Client: My target is the transcription factor Pcc1 from unclassified Nitrososphaerota, and my binder is a nanobody.

Target: MKSYKAKIRVYAKSRRVATSIRDALAPDLKRLPKTEGRAEISLKNSEVLFAIETADIASLRASINSYIRLADASYKCTTL

Starting nanobody: EVQLQESGGGLVQAGGSLRLSCAASGSSLSRYILGWYRQAPGKQREVVAVITRSGAALYVDSVKGRFTISRDNAKNTVYLQMNSLKPEDTAVYYCNVIGLLGPRPAEWGKGTLVTVSS

This is the structural model for those sequences.
Amino acid sequence: MKSYKAKIRVYAKSRRVATSIRDALAPDLKRLPKTEGRAEISLKNSEVLFAIETADIASLRASINSYIRLADASYKCTTL
Amino acid sequence: EVQLQESGGGLVQAGGSLRLSCAASGSSLSRYILGWYRQAPGKQREVVAVITRSGAALYVDSVKGRFTISRDNAKNTVYLQMNSLKPEDTAVYYCNVIGLLGPRPAEWGKGTLVTVSS
Repeated sequence: MKSYKAKIRVYAKSRRVATSIRDALAPDLKRLPKTEGRAEISLKNSEVLFAIETADIASLRASINSYIRLADASYKCTTL
Repeated sequence: EVQLQESGGGLVQAGGSLRLSCAASGSSLSRYILGWYRQAPGKQREVVAVITRSGAALYVDSVKGRFTISRDNAKNTVYLQMNSLKPEDTAVYYCNVIGLLGPRPAEWGKGTLVTVSS
């Protein structure tokens, strides 16, 4: 079975900010239906990595666009 | 698909408060991350606040401590409570959804105008 993958790396201002982004988003990513693909969020120091996998290229393109918007919002916004 | 209608804007003096509402129809908001955005004259639309499906809230620094985003999934509505308003908060405010996989965002609504006088 073929799959299409993308990674989006967000460089946060600090490890604290990166942790806040991961913690805010991780629960939402955990329960994605398999029919829509897979998405993971991981943390390394001050970097947040979104890893996306879909079954076809059109789905990957649509997902990348959504995740770029989410990454932009996450970078500009933080929880306390 | 999902249709969004903003309301609650108006003219208010600096230091005042407003509560914006965004009512959805056509689909349940419970499936989406939700955001409030604003567009000042001559500027690009920018994110103001985001609320996740689990209820975690994120804010841009310029509004943190003054604005509160919330959602009421039973009423299919998202809110923005705006306190300690400043003239620089003057903008048309929009709500929209953020999909995690596959779903396209809703069309932008007309927005609701907030004018903060000094």

Where is the site?

Consultant: On a largely helical face. Numbering each chain sequentially, without an antibody scheme, the nanobody's CDR1 meets target L70, CDR2 meets A24, D28 and C77, and CDR3 reaches toward L32, E36 and Y67. All structures and binding outcomes here are computed predictions, not measurements.

Client: What does I33→T + P103→L do to binding?

Consultant: It is predicted to weaken it. Binder I33 rests against target L70, while P103 has no steady partner. The variant has no reliable pose, so lost hydrophobic packing is only a possible cause.

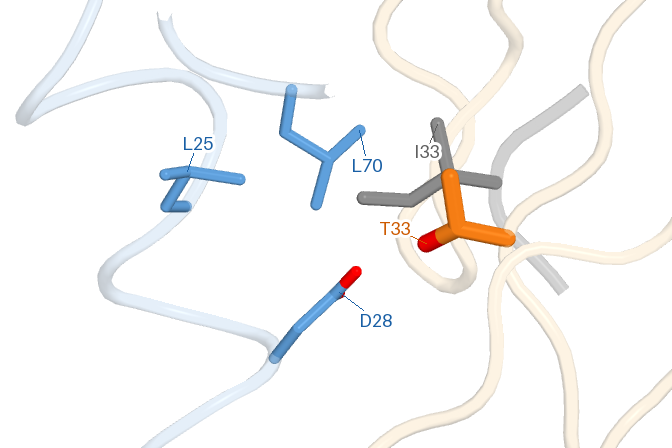
I33→T near target L25, D28 and L70, with the old side chain gray, the new one orange and target residues blue. Each close-up shows one of several predicted models, with close polar atoms joined by dashes; the text counts only contacts that most of the models share.

Client: Does L58→A + P103→T weaken binding?

Consultant: No, predicted binding looks unaffected. Alanine keeps leucine's contact with target C77 and adds T78 and T79, and threonine grazes target A62 and S66. Binder A56 leaves target A24, perhaps offsetting those gains. The starting design remains the current lead.

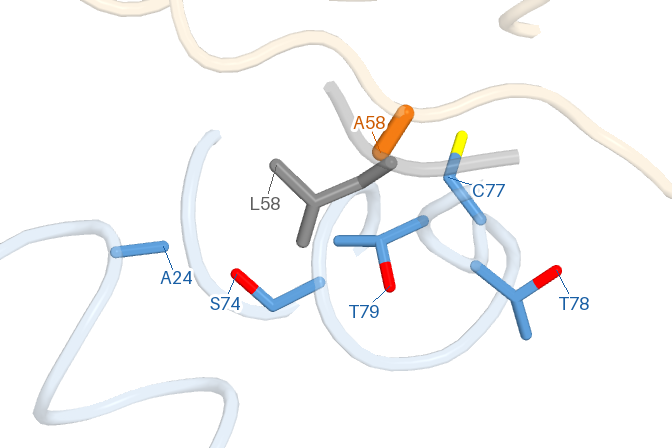
L58→A beside target C77, T78 and T79.

Client: How do you rate T52→H + R53→Y?

Consultant: Most likely harmful, by prediction. Binder T52 sits lightly against target A24, L25 and D28, and R53 hydrogen-bonds to that aspartate. Two rings may crowd this spot, but there is no dependable pose to confirm it.

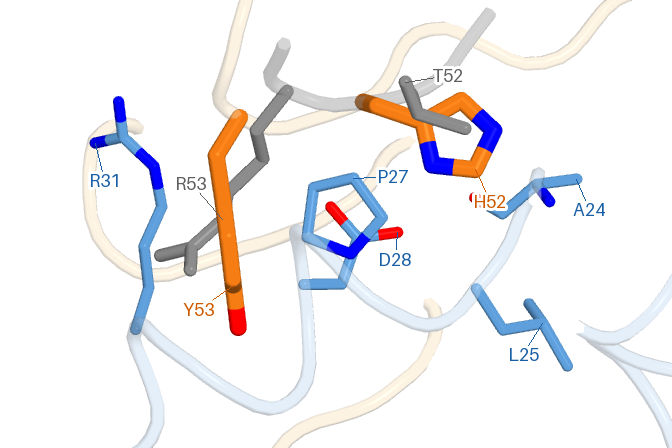
T52→H + R53→Y near target A24, D28 and R31.

Client: Is the G99→R + L101→N variant a poorer binder than the current lead?

Consultant: No, it is predicted to bind better and becomes the current lead. Where glycine only brushes target S66, arginine bonds to it through the backbone and forms a salt bridge with target E36. Asparagine keeps leucine's packing against target L32 and E36, adding hydrogen bonds to Y67 and the E36 backbone. Polar partners seem to suit this loop, though neither change is isolated.

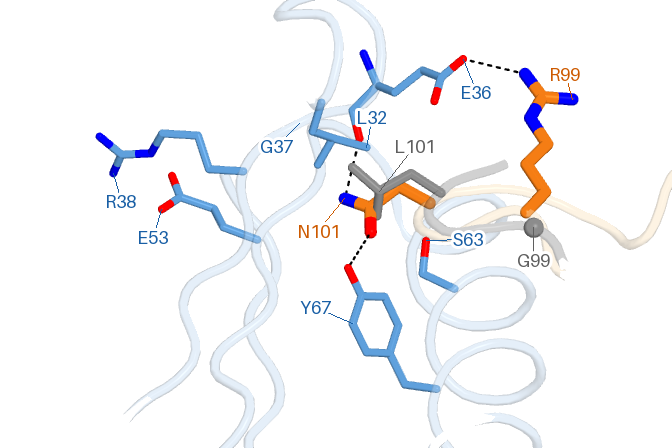
G99→R + L101→N among target L32, E36 and Y67.

Client: Your verdict on L100→R + G102→A: tighter, looser or the same?

Consultant: Looser, as modelled. Leucine lies against target D28, L29 and Y67; arginine turns to L32 and pairs with E36. Binder R99 and N101 lose their bonds to that glutamate, suggesting competition for it. Alanine's backbone bonds to target S66 and R69, versus glycine's S63 and S66.

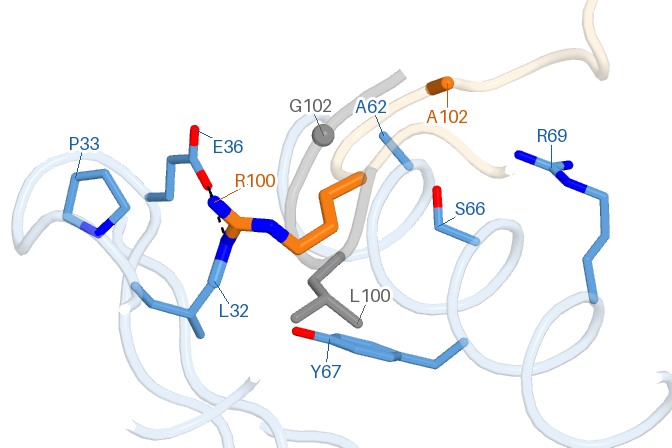
L100→R + G102→A near target L32, E36, S66 and R69.

Client: Does I33→M + Y59→G improve the fit?

Consultant: No, predicted binding worsens. Methionine keeps isoleucine's contacts with target D28 and L70. Glycine loses tyrosine's backbone bond to target T78, and binder V47 leaves target K76 and C77. Added flexibility may loosen that edge.

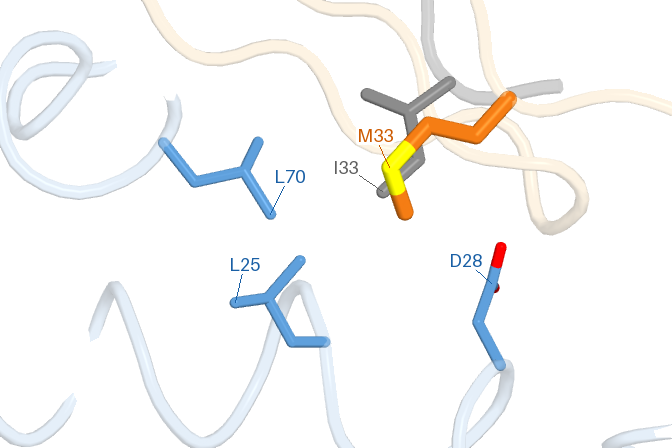
I33→M beside target L25, D28 and L70.

Client: What does A57→Q + L58→H do to binding?

Consultant: It greatly weakens predicted binding. Binder A57 skims target T79, and L58 nestles against target A24 and C77 through T79. Polar replacements may suit that patch poorly, but the variant cannot be placed with confidence.

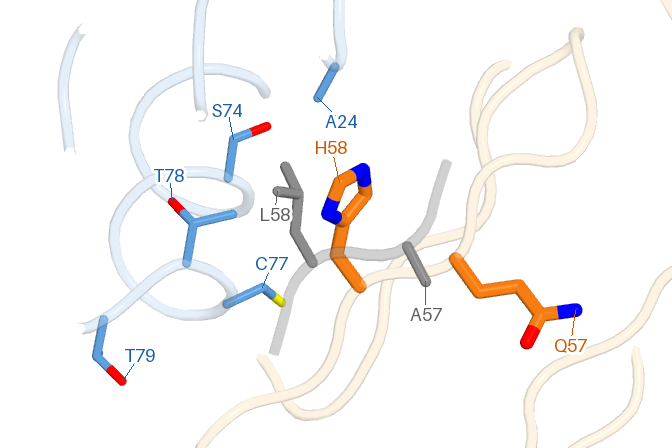
A57→Q + L58→H near target A24, C77 and T79.

Client: Does A56→F + Y59→R weaken binding?

Consultant: Yes, sharply, in the prediction. Binder A56 fits against target A24, and Y59 shares a backbone hydrogen bond with target T78. No trustworthy pose emerges, so crowding by phenylalanine remains a guess.

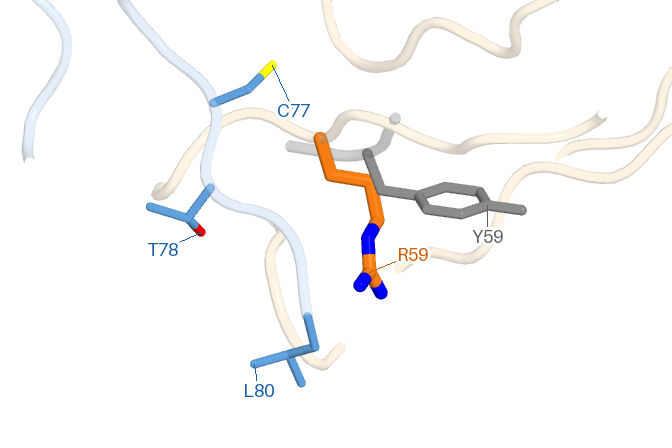
Y59→R near target C77, T78 and L80.

Client: Rate R99→Y + L100→V for me.

Consultant: Expected to be harmful. Tyrosine lies against target L32, S66 and Y67 and hydrogen-bonds to the last, but gives up the E36 salt bridge. The shorter valine loses leucine's packing with target D28, L29 and Y67. Either loss could matter.

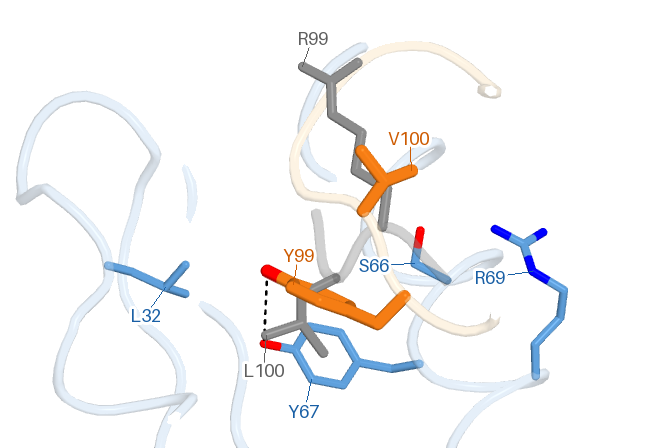
R99→Y + L100→V near target L32, S66 and Y67, with the old binder laid onto the new pose.

Client: Is L34→A + G55→L a poorer binder than the current lead?

Consultant: No, a better one by prediction, so both changes carry forward. Neither position steadily touches the target, before or after, so the effect is presumably indirect. Binder S54 gains a hydrogen bond to target R31, and N101 gains bonds to the target backbone at R38 and E53, while CDR3 backbone bonds to target S63 and S66 disappear.

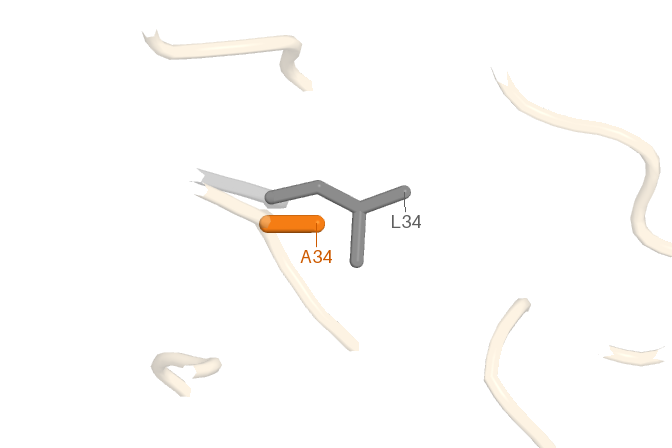
L34→A, with no target residue close enough to draw.

Client: Tighter, looser or the same with R53→Y + N101→W?

Consultant: Looser, as computed. Tryptophan still meets target L32 and bonds to E36, but lacks asparagine's bonds to the target backbone and Y67. Binder R99 also loses its salt bridge. Tyrosine removes a positive charge near target R31, apparently without compensating.

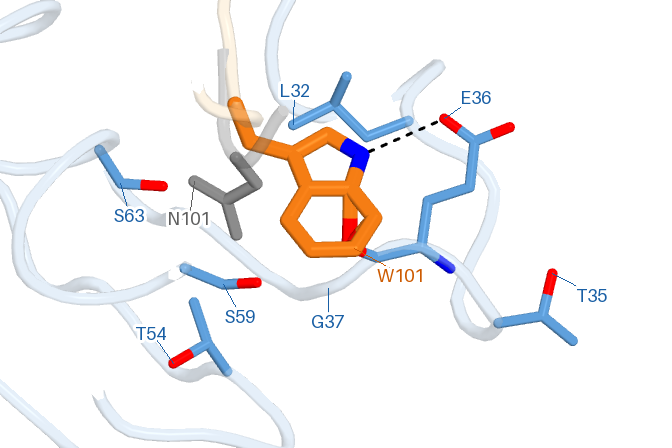
N101→W beside target L32, E36 and G37.

Client: Does I33→R + T52→P improve complementarity?

Consultant: No, predicted binding is far worse. Arginine keeps contact with target L70 and turns packing on D28 into a salt bridge, while proline, like threonine, touches only lightly. Binder S54 loses target R31, and L58 loses target A24. Burying a charge or constraining CDR2 may outweigh the new bridge.

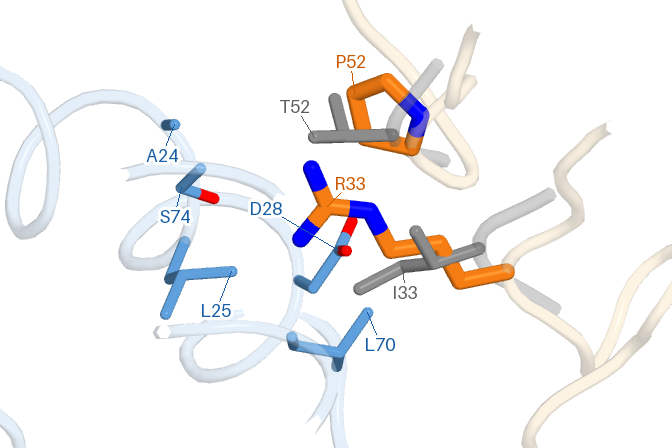
I33→R + T52→P near target A24, D28 and L70.

Client: What does L58→M + P103→S do to binding?

Consultant: It strengthens predicted binding, making this the current lead. Methionine meets the same target residues as leucine, A24, S74 and C77 through T79, and serine merely grazes A62 and S66, so direct contacts explain little. Backbone bonds appear from binder V97, R99 and G102 to target R69, S66 and S63, respectively. Removing proline may let CDR3 settle, though methionine could contribute too.

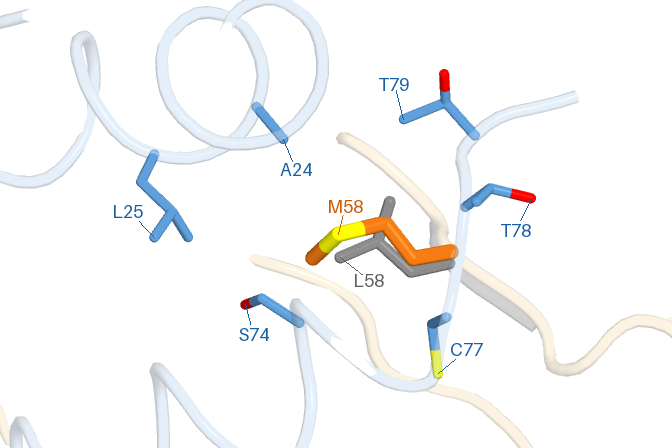
L58→M among target A24, S74, C77 and T79.

Client: Does Y59→L + S103→G weaken binding?

Consultant: No, modelled binding holds steady, and the current lead stays. Leucine gives up tyrosine's backbone bond to target T78 and its packing with L80, suggesting these are dispensable here. Glycine, like serine, only skims target A62 and S66.

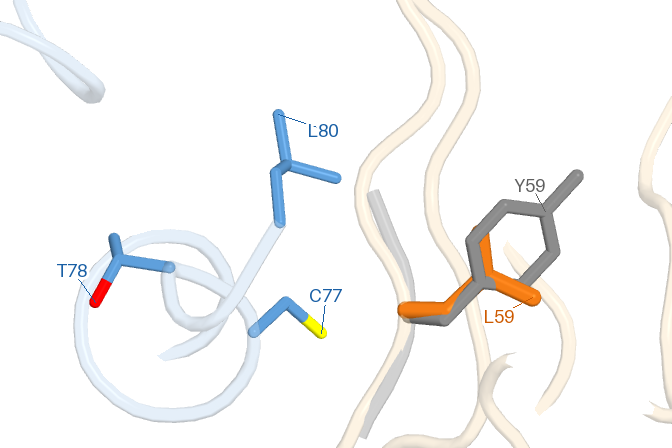
Y59→L near target C77, T78 and L80.

Client: How would you rate T52→V + A56→M?

Consultant: Predicted to be very harmful. Valine keeps threonine's faint contacts, and methionine adds target T79 to alanine's contact with A24. However, binder S54 loses its side-chain bond to target D28, and M58 leaves target S74. The missing hydroxyl or extra bulk may displace CDR2.

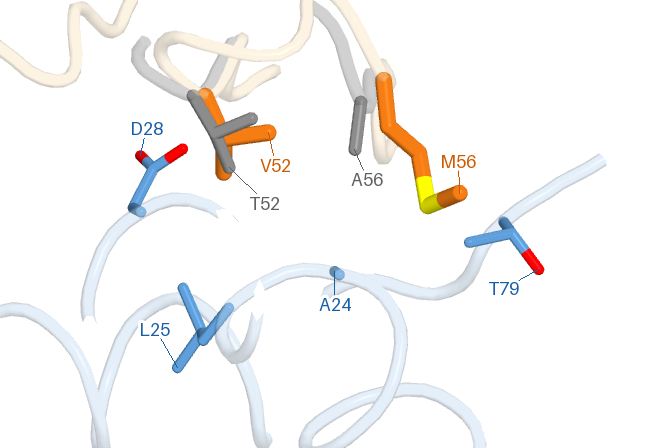
T52→V + A56→M near target A24, D28 and T79.

Client: Is R53→S + M58→I a poorer binder than the current lead?

Consultant: Yes, it is expected to be poorer. Serine keeps the backbone bond to target D28 and replaces packing there with another hydrogen bond. Isoleucine holds target A24 and C77 but loses S74, T78 and T79, perhaps because branching near the backbone fits badly.

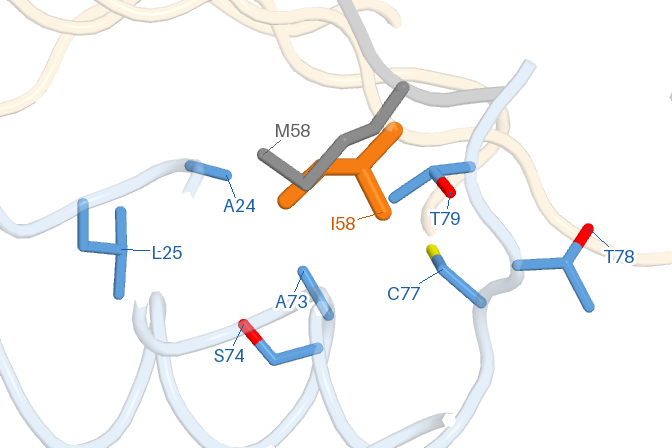
M58→I near target A24, S74, C77 and T78.

Client: And your verdict on T52→F + N101→M?

Consultant: Much looser, by prediction. Phenylalanine presses against target A24, L25 and L70, but binder S54 loses a bond to target D28 and M58 leaves target A24 and S74. Methionine at 101 packs along the target's E36 loop without asparagine's hydrogen bonds. Extra hydrophobic contact seems a poor substitute.

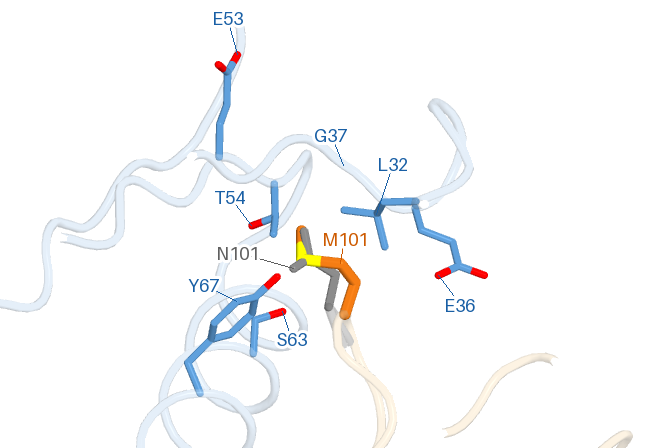
N101→M among target L32, E36, G37 and Y67.

Client: Does S54→L + L100→G improve the fit?

Consultant: No, computed binding worsens greatly. Leucine at 54 trades serine's hydrogen bonds to target D28 for packing against P27, D28 and R31. Glycine at 100 bonds through its backbone to target Y67 but has no side chain to cover D28, L29 and Y67. Both losses plausibly hurt.

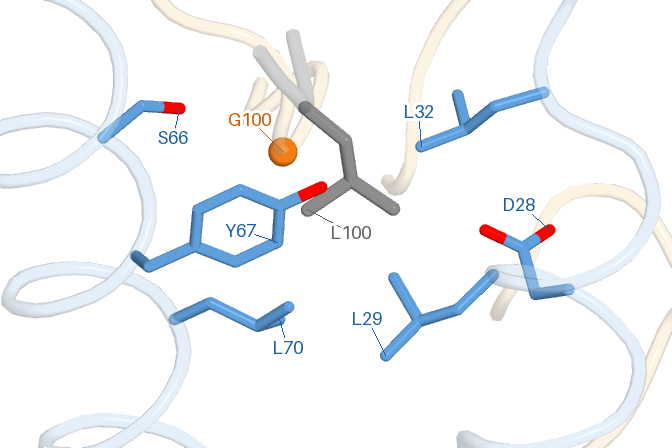
L100→G near target D28, L29 and Y67.

Client: Which design comes out best overall?

Consultant: The one carrying L34→A + G55→L + L58→M + G99→R + L101→N + P103→S. It is predicted to bind far better than the start, with a confidently modelled interface.

Final nanobody: EVQLQESGGGLVQAGGSLRLSCAASGSSLSRYIAGWYRQAPGKQREVVAVITRSLAAMYVDSVKGRFTISRDNAKNTVYLQMNSLKPEDTAVYYCNVIRLNGSRPAEWGKGTLVTVSS

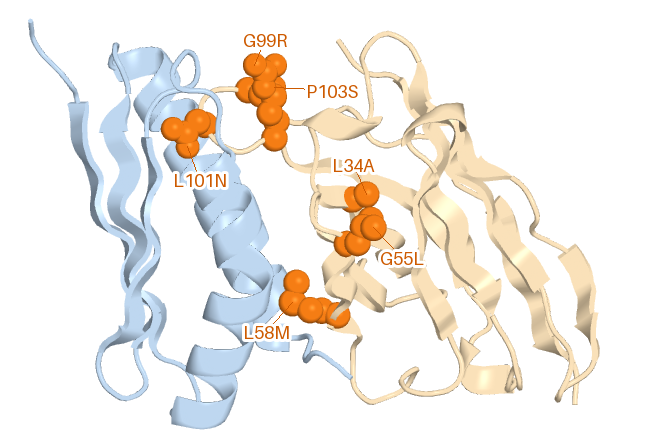
The whole final complex, with the target pale blue, the binder pale orange and side chains that differ from the start as orange spheres.

Client: So what does this target want from a binder?

Consultant: The predictions favor polar partners at the target's E36 loop: a positive side chain at binder 99, and a compact hydrogen-bonding one at 101 that reaches the target backbone and Y67. They also favor a small hydroxyl side chain at binder 54 for target D28.

Elsewhere they favor hydrophobic packing: binder L100 on target L29 and Y67, binder I33 and I98 on target L70, and binder V47 and M58 around target C77. A small residue at binder 56 seems to suit target A24, while 103 tolerates several small ones.

They disfavor replacing binder T52 or L100, enlarging A56, putting a charge at 33, or exchanging the hydrogen bonds at 54 and 101 for hydrophobic bulk. Because the changes come in pairs, each single-position preference remains an inference.